# Shaping a minibinder for a group II intron maturase domain

The target is the maturase-specific domain of a group II intron protein from Pseudonocardiaceae. Its site is a helical surface of aliphatic and aromatic side chains, with some polar and charged ones among them.

Target sequence: MHLRTGHDLDELAETINPIVAGWMNYYGRFYRSQLYPLLQRINTYLMRWAGKKYKRLRAYRRFTKWWFGIVDRDPELFTHWRWVRTFAGLR

The starting binder has 63 residues and meets this site with two helices.

Starting sequence: MKKEKRKKIKKLAKELIEDLRKGAEMIKELEKTDPKLAEKVFKYVLKNSFKEFKKIIEMKLLQ

Co-folded model of the target and the binder:
Amino acid sequence: MHLRTGHDLDELAETINPIVAGWMNYYGRFYRSQLYPLLQRINTYLMRWAGKKYKRLRAYRRFTKWWFGIVDRDPELFTHWRWVRTFAGLR
Amino acid sequence: MKKEKRKKIKKLAKELIEDLRKGAEMIKELEKTDPKLAEKVFKYVLKNSFKEFKKIIEMKLLQ
Repeated sequence: MHLRTGHDLDELAETINPIVAGWMNYYGRFYRSQLYPLLQRINTYLMRWAGKKYKRLRAYRRFTKWWFGIVDRDPELFTHWRWVRTFAGLR
Repeated sequence: MKKEKRKKIKKLAKELIEDLRKGAEMIKELEKTDPKLAEKVFKYVLKNSFKEFKKIIEMKLLQ
């Protein structure tokens, strides 16, 4: 499998993006600062998902190269990347 | 089989989105009378909706 996004990642984004938009649109006006930790946690969960799906991405260096490569090429793949592109525990 | 699972995932996602919308309307009304309670309800909704969100991602992983 290539290091690039695949059908499975695109399908995941299609599934979760409407839910994430719900959080951001319905709560982001009044509770935006309190959403940030949740949105960062989504990125952490996506990292874990990718590591289970694509075994060669389990090494941190390979994962971060892959992750930020996607963010650069397709910054709108996941809806919350407009606000948060990093993992929980990183700024 | 895959078709049935994809259909179930879409249904769960739709239900979660609707629950988020309803929760936001309830919280907006609560803010008028009890802002402290509104914030507590918001945190509860966030915690529970993220739980459901994780279930959906897990189902996609197993596909």

Every structure and every effect on binding described here comes from computation, not from experiment. Substitutions always refer to the binder, and each candidate is built on the running best, initially the starting design.

## I17→L + S49→H + F50→M

Problem: What happens when an isoleucine becomes leucine and two neighbours of target W23 change?

Solution: Predicted affinity decreases. Binder H49 touches target W23 without serine's hydrogen bond, M50 trades target W23 and R41 for Y45, and L17 loses target I19. A weaker hold on the tryptophan is a plausible cause, though no substitution is tested alone.

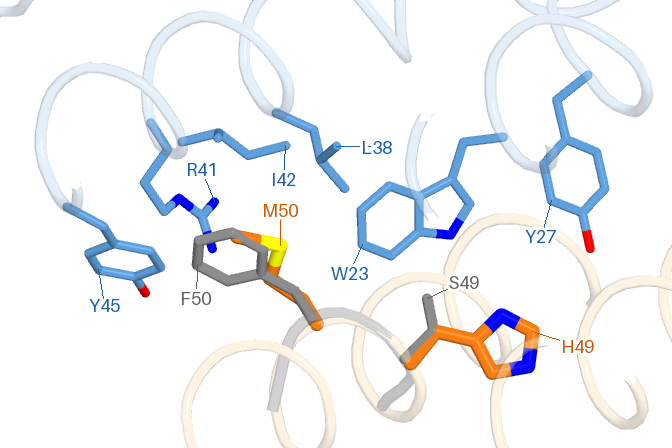
F50→M and S49→H are shown near target W23, L38, R41 and Y45, with old side chains gray, new ones orange and target residues blue. Here and below, any dashes link polar atoms that lie close in one sampled model; the text follows the consensus of the predictions, so the two can differ.

## R6→I + S49→L

Problem: How do aliphatic side chains fare at these two polar positions?

Solution: The candidate underperforms in silico. Binder R6's salt bridge to target E11 disappears, as does binder S49's hydrogen bond to target W23. Neither replacement can form such side-chain bonds, and neither offers much packing in return.

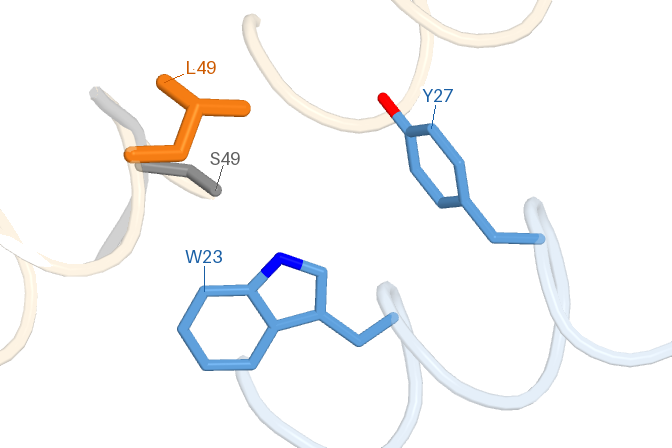
S49→L is shown beside target W23 and Y27.

## R6→L + R21→E + I27→L

Problem: What follows from replacing two arginines and an isoleucine in the first helix?

Solution: The set is predicted to be harmless but no real gain, so it is not kept. The salt bridge to target E11 goes again, binder E21 still meets target Y26, and position 27 shifts from target Y31 to Y27. This hints that binder R6 is dispensable and that S49→L is the costlier part of the previous candidate.

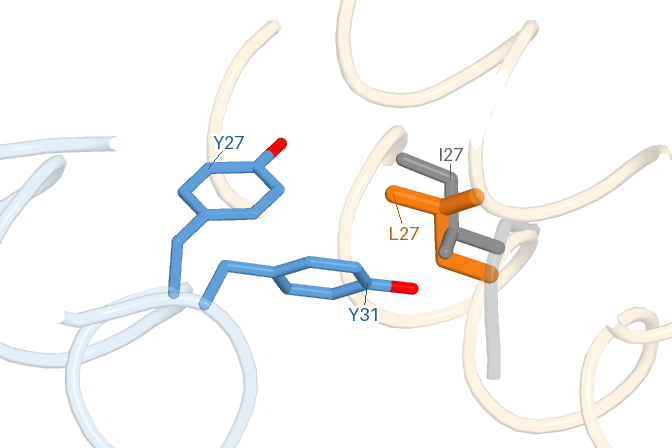
I27→L appears with target Y27 and Y31.

## L46→T + F53→L

Problem: What does shrinking two hydrophobic residues in the second helix do?

Solution: It lowers predicted affinity. Binder L46 rests against target L35 and L38, whereas the more polar T46 meets target Y27 instead. Binder L53 keeps most of phenylalanine's partners but misses target V20. Both probably fill this nonpolar surface less completely.

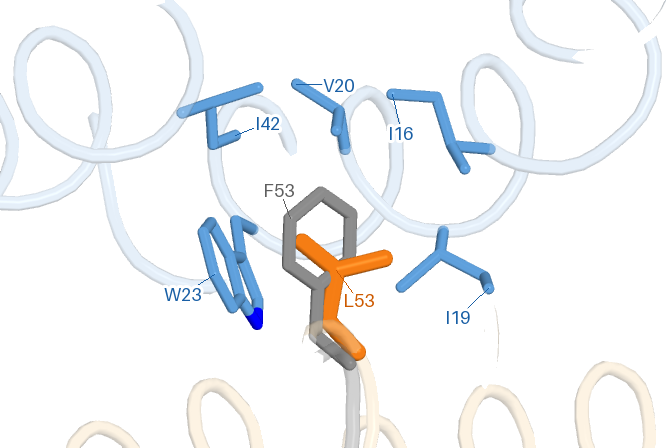
F53→L is drawn among target I16, I19, V20, W23 and I42.

## I9→S + L20→M + K43→E

Problem: How does a central methionine fare alongside two peripheral changes?

Solution: The combination is predicted to be harmful. Binder positions 9 and 43 have little target contact to begin with, while M20 exchanges target Y26 for I19. Hydrogen bonds from binder A24 to target Y27 and binder S49 to target W23 also vanish, suggesting a disturbed fit around these rings.

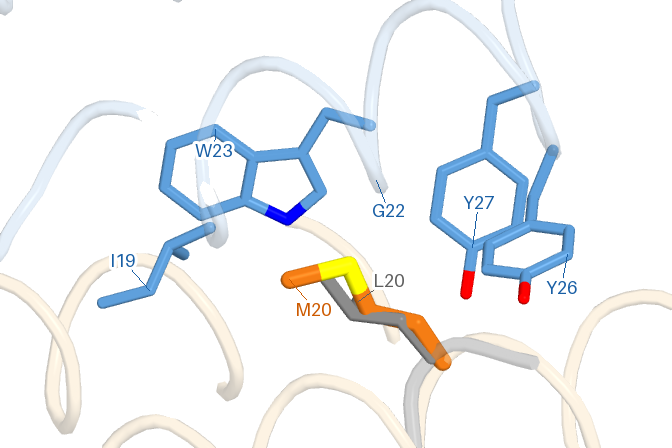
L20→M is shown with target I19, G22, W23, Y26 and Y27.

## A13→L + V45→S + K54→R

Problem: What comes of enlarging an alanine, making a valine polar and exchanging basic residues?

Solution: Predicted affinity falls sharply. Binder L13 reaches only target I19, as alanine does, S45 stays marginal, and R54 gives up lysine's contact with target Y45. Backbone hydrogen bonds from binder L20 and A24 to target Y27 disappear, perhaps because added bulk displaces the first helix.

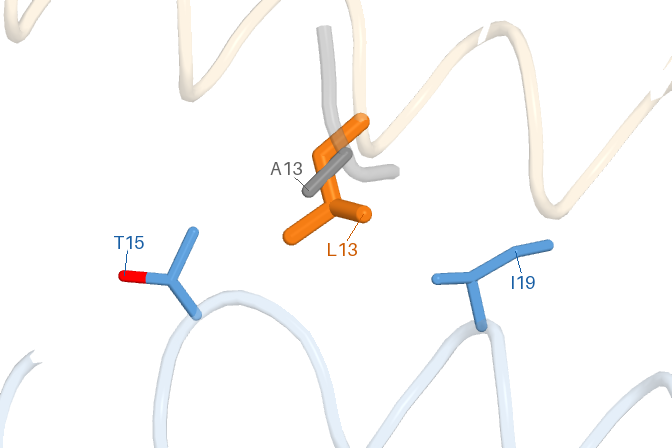
A13→L appears beside target T15 and I19.

## I9→H + I17→W + E39→Y

Problem: How does the binder respond to three new aromatic rings?

Solution: It underperforms badly in silico, and its position on the target becomes uncertain. Binder I17 normally lies against target P18 and I19, where tryptophan may be too large, but there are no dependable new contacts to confirm this.

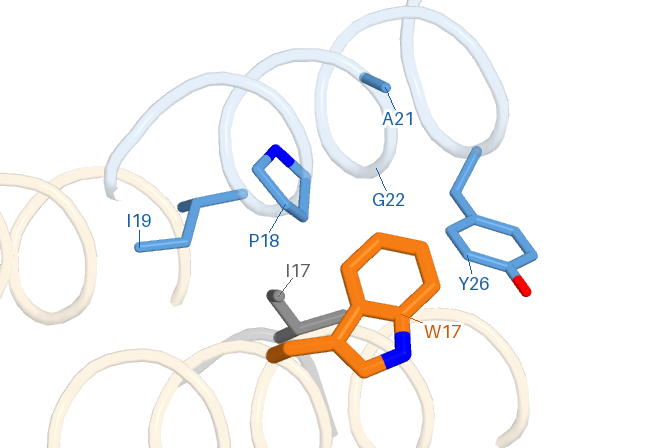
I17→W is drawn near target P18, I19, G22 and Y26.

## F53→N + K60→I

Problem: What if an aromatic residue turns polar and a charged one turns nonpolar?

Solution: Predicted affinity decreases greatly, and no reliable complex emerges. In the running best, binder F53 occupies a hydrophobic patch around target I19, W23 and I42, and binder K60 pairs with target E11. Asparagine is presumably too small and polar for the patch, and isoleucine cannot form a salt bridge.

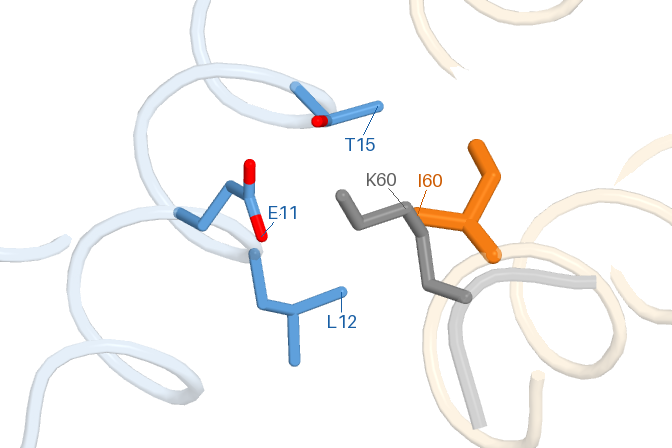
K60→I is laid onto the earlier design's pose beside target E11, L12 and T15.

## R21→L + I27→V + K54→L

Problem: What happens when two basic residues become leucine and an isoleucine is trimmed?

Solution: This candidate outperforms the start in silico and becomes the running best, with all three substitutions carried forward. Binder L21 and L54 retain the contacts with target Y26 and Y45, respectively, and V27 reaches target Y27 as well as Y31. Leucine may suit these rings because it covers them without burying a charge. The gain belongs to the whole set, and comes despite binder L20 losing its hold on target Y27.

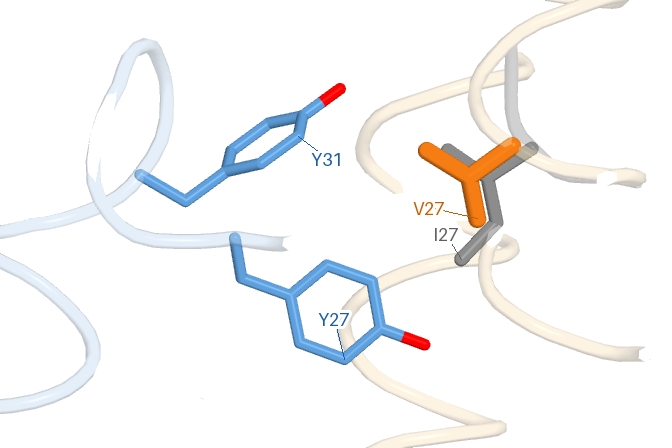
I27→V is shown with target Y27 and Y31.

## A24→S + E39→R

Problem: What do an added hydroxyl and a charge reversal bring?

Solution: Together they are predicted to be harmful. Binder S24 preserves alanine's contacts with target Y26 and Y27. Binder E39, which hydrogen-bonds to target Q34 in the running best, gives way to an arginine touching only target Y31. That missing bond may account for the decline.

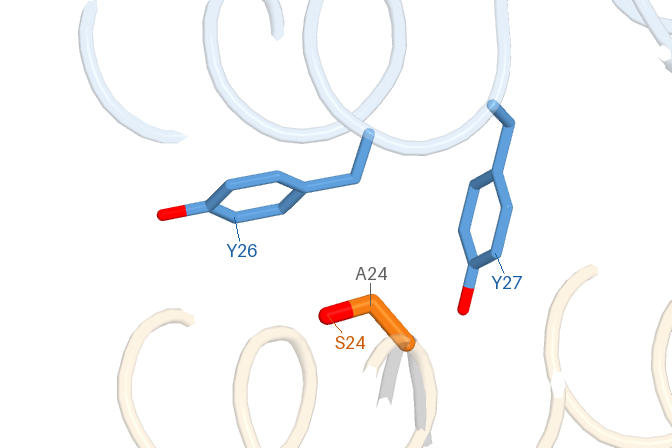
A24→S appears next to target Y26 and Y27.

## L16→A + V45→A

Problem: What results from cutting two aliphatic side chains back to alanine?

Solution: Predicted affinity increases, and both substitutions join the running best. Binder A16 still contacts target I19, while position 45 continues merely to graze target Y27. Binder L20 recovers its backbone hydrogen bond to target Y27 and binder L61 reaches target Y45, although some packing elsewhere is lost. Less bulk may let the helices settle more favourably.

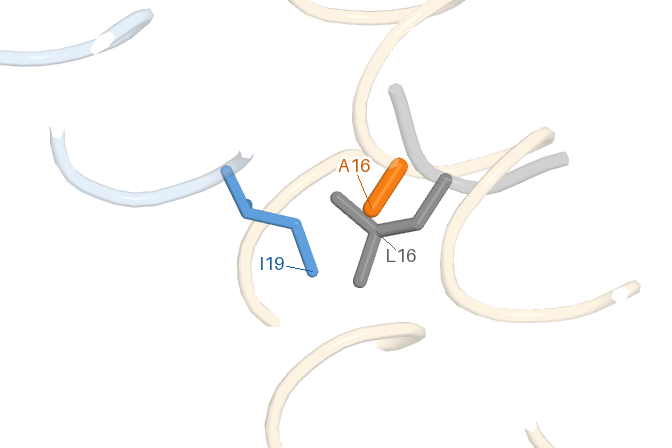
L16→A is drawn beside target I19.

## G23→D + E39→Y + K60→L

Problem: How does the design fare with a new aspartate and two charged contacts made neutral?

Solution: It underperforms the running best in silico. Binder Y39 touches target Q34 without a hydrogen bond, and L60 keeps target L12 and T15 but forfeits the E11 salt bridge. Binder D23 only skims target Y27, whose backbone hydrogen bonds with binder L20 and A24 disappear. Packing alone apparently does not replace these polar links.

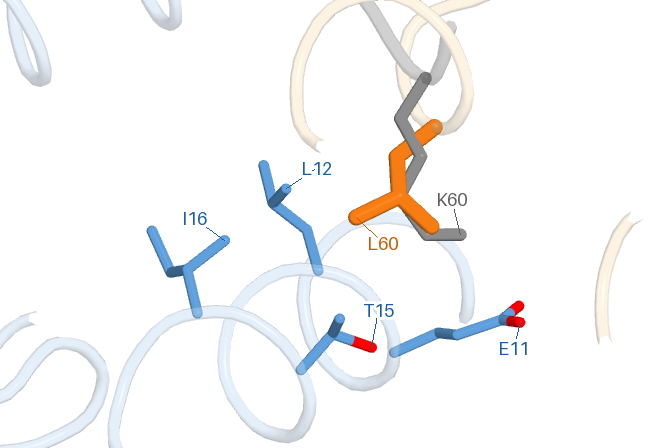
K60→L is shown near target E11, L12, T15 and I16.

## F42→L + F53→L + I57→L

Problem: What is the effect of three leucines along the second helix?

Solution: Predicted affinity drops. Binder L42 no longer reaches target Q34, and L53 again misses target V20. Binder L57 adds target L12, but this seems too little to offset the shorter reach where the rings are removed.

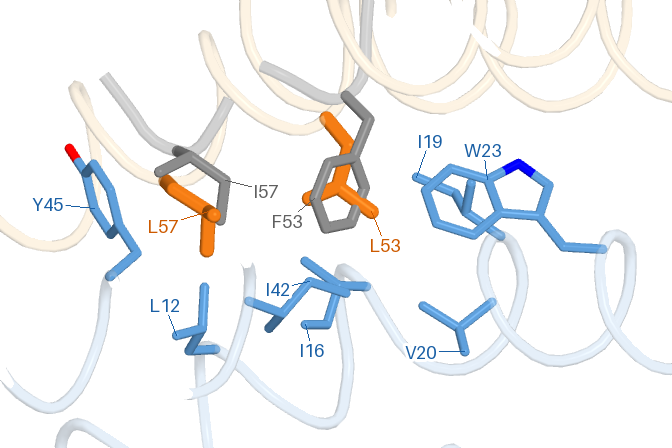
F53→L and I57→L appear among target L12, I19, V20, W23 and Y45.

## I17→L + L20→I + F42→L

Problem: What if leucine and isoleucine swap places while position 42 becomes leucine?

Solution: The set is predicted to be very harmful. Binder L17 loses target I19, and target Q34 loses both its contact with position 42 and its hydrogen bond to binder E39. Binder I20 keeps leucine's partners. Side-chain branching may matter, but the contacts do not fully explain so large a fall.

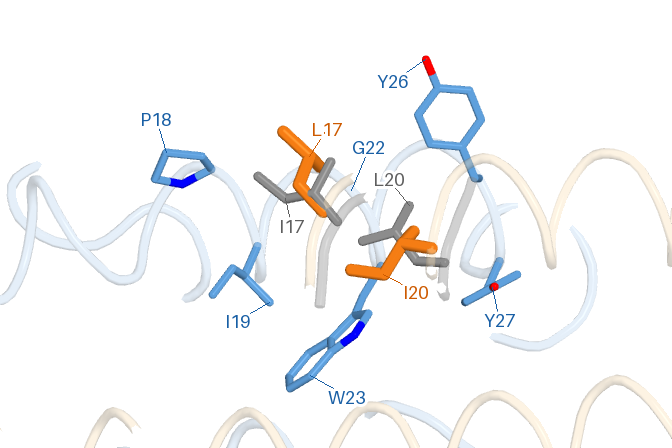
L20→I and I17→L are drawn with target P18, I19, G22, W23 and Y27.

## A24→L + E39→P

Problem: What do a leucine in the first helix and a proline in the second do?

Solution: Predicted affinity plunges, and the binder cannot be placed with confidence. Binder A24 sits against target Y26 and Y27, where leucine may not fit. Proline at 39 removes the side chain that bonds to target Q34 and could distort the helix. Either might be responsible.

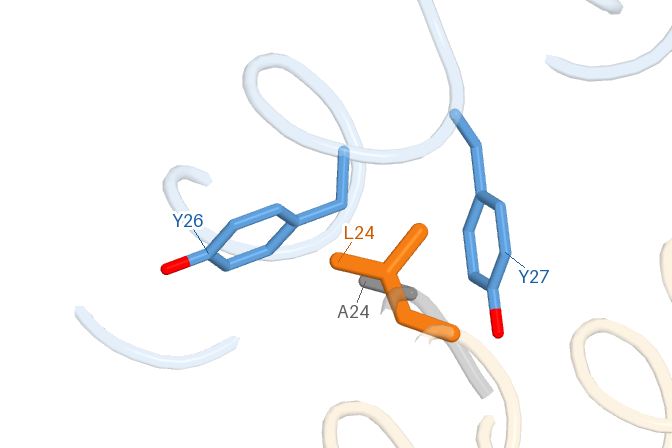
A24→L is shown beside target Y26 and Y27.

## A13→P + L20→R + E31→G

Problem: How does the first helix take proline, arginine and glycine together?

Solution: The candidate underperforms severely in silico, leaving no trustworthy binding geometry. Arginine would bring a charge to where binder L20 covers target I19, G22 and W23. Positions 13 and 31 hardly engage the target in the running best, but proline and glycine could destabilize the helix itself.

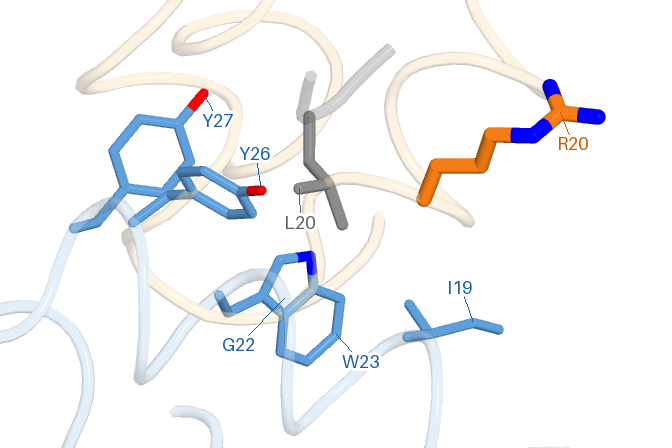
L20→R is laid onto the earlier design's pose near target I19, G22, W23 and Y27.

## F42→I + L61→W + Q63→D

Problem: What follows when one ring is removed, another is added and the terminal residue becomes aspartate?

Solution: Predicted affinity decreases steeply. Binder I42 loses target Q34, while W61, despite its size, keeps target L12 and W49 but loses Y45. Position 63 has no lasting contact either way. Binder F53 also slips off target V20, suggesting a wider change in fit.

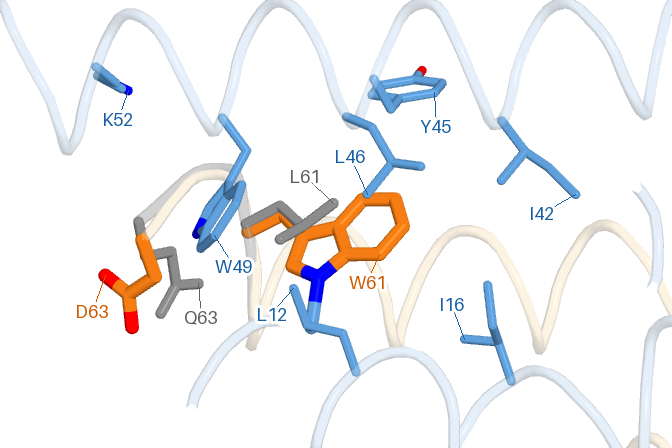
L61→W and Q63→D appear with target L12, Y45, W49 and K52.

## D19→L + F42→V + Q63→E

Problem: How does valine at 42 fare with two changes outside the main contact surface?

Solution: This combination is predicted to be strongly harmful. Binder V42 retains target Y27 and Y31 but not Q34, which also loses its hydrogen bond to binder E39 while gaining a backbone one with binder K43. Binder L19 and E63 make no sustained target contact, so the missing ring is a likely, though unproven, contributor.

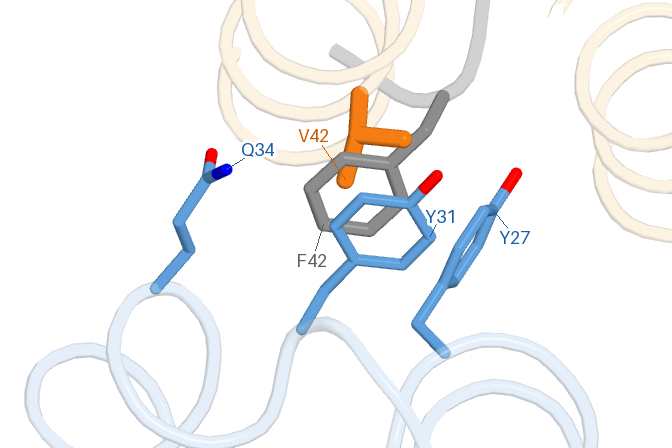
F42→V is drawn beside target Y27, Y31 and Q34.

## L20→M + L46→P

Problem: What happens when an interface leucine changes in each helix?

Solution: The candidate underperforms by a wide margin in silico, and its bound arrangement is unresolved. Binder L46 normally contacts target W23, L35 and L38, and proline probably both removes that packing and bends the helix. M20, also present in an earlier underperforming candidate, may contribute.

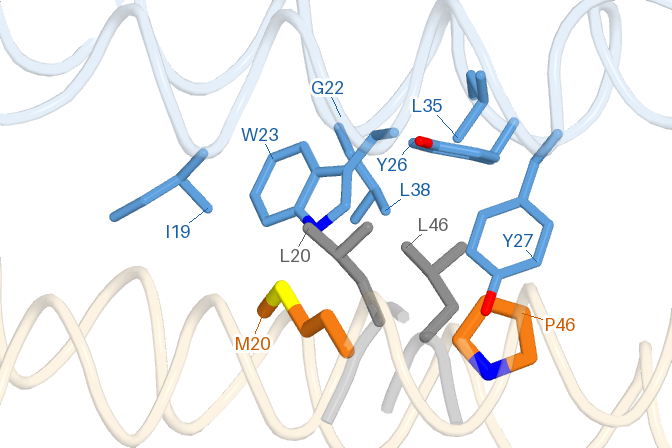
L20→M and L46→P are laid onto the earlier design's pose among target I19, W23, Y27, L35 and L38.

## The overall best and what the target favours

The best design carries L16→A + R21→L + I27→V + V45→A + K54→L. It outperforms the start in silico, and its interface is predicted with confidence.

Final sequence: MKKEKRKKIKKLAKEAIEDLLKGAEMVKELEKTDPKLAEKVFKYALKNSFKEFLKIIEMKLLQ

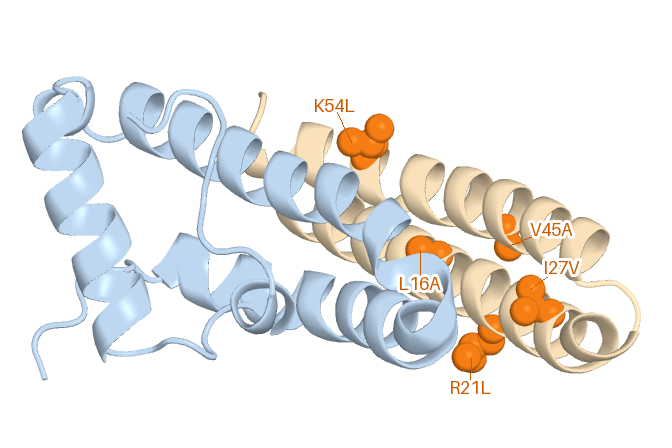
The whole final complex shows the target in pale blue and the binder in pale orange, with side chains that differ from the start as orange spheres.

The predictions favour a hydrophobic core around target W23, formed by binder L20, L46, F50 and F53, with a hydrogen bond from the small S49. Phenylalanine seems best suited to binder positions 42 and 53, where it reaches target Q34 and V20, respectively, and the aliphatic replacements tried do not. Binder I17 covers target P18 and I19, while binder I57 and L61 extend the interface to target Y45.

Around that core, the predictions favour leucines at binder positions 21 and 54 and valine at 27 against the target's tyrosines, with alanines at 16, 24 and 45. They also favour keeping binder E39 for target Q34 and binder K60 for target E11.

Because every candidate combines substitutions, these preferences remain inferences. With that caution, the predictions argue against polar or charged replacements for the core's hydrophobic residues, extra bulk at binder positions 13, 17, 24 and 61, and proline within either helix.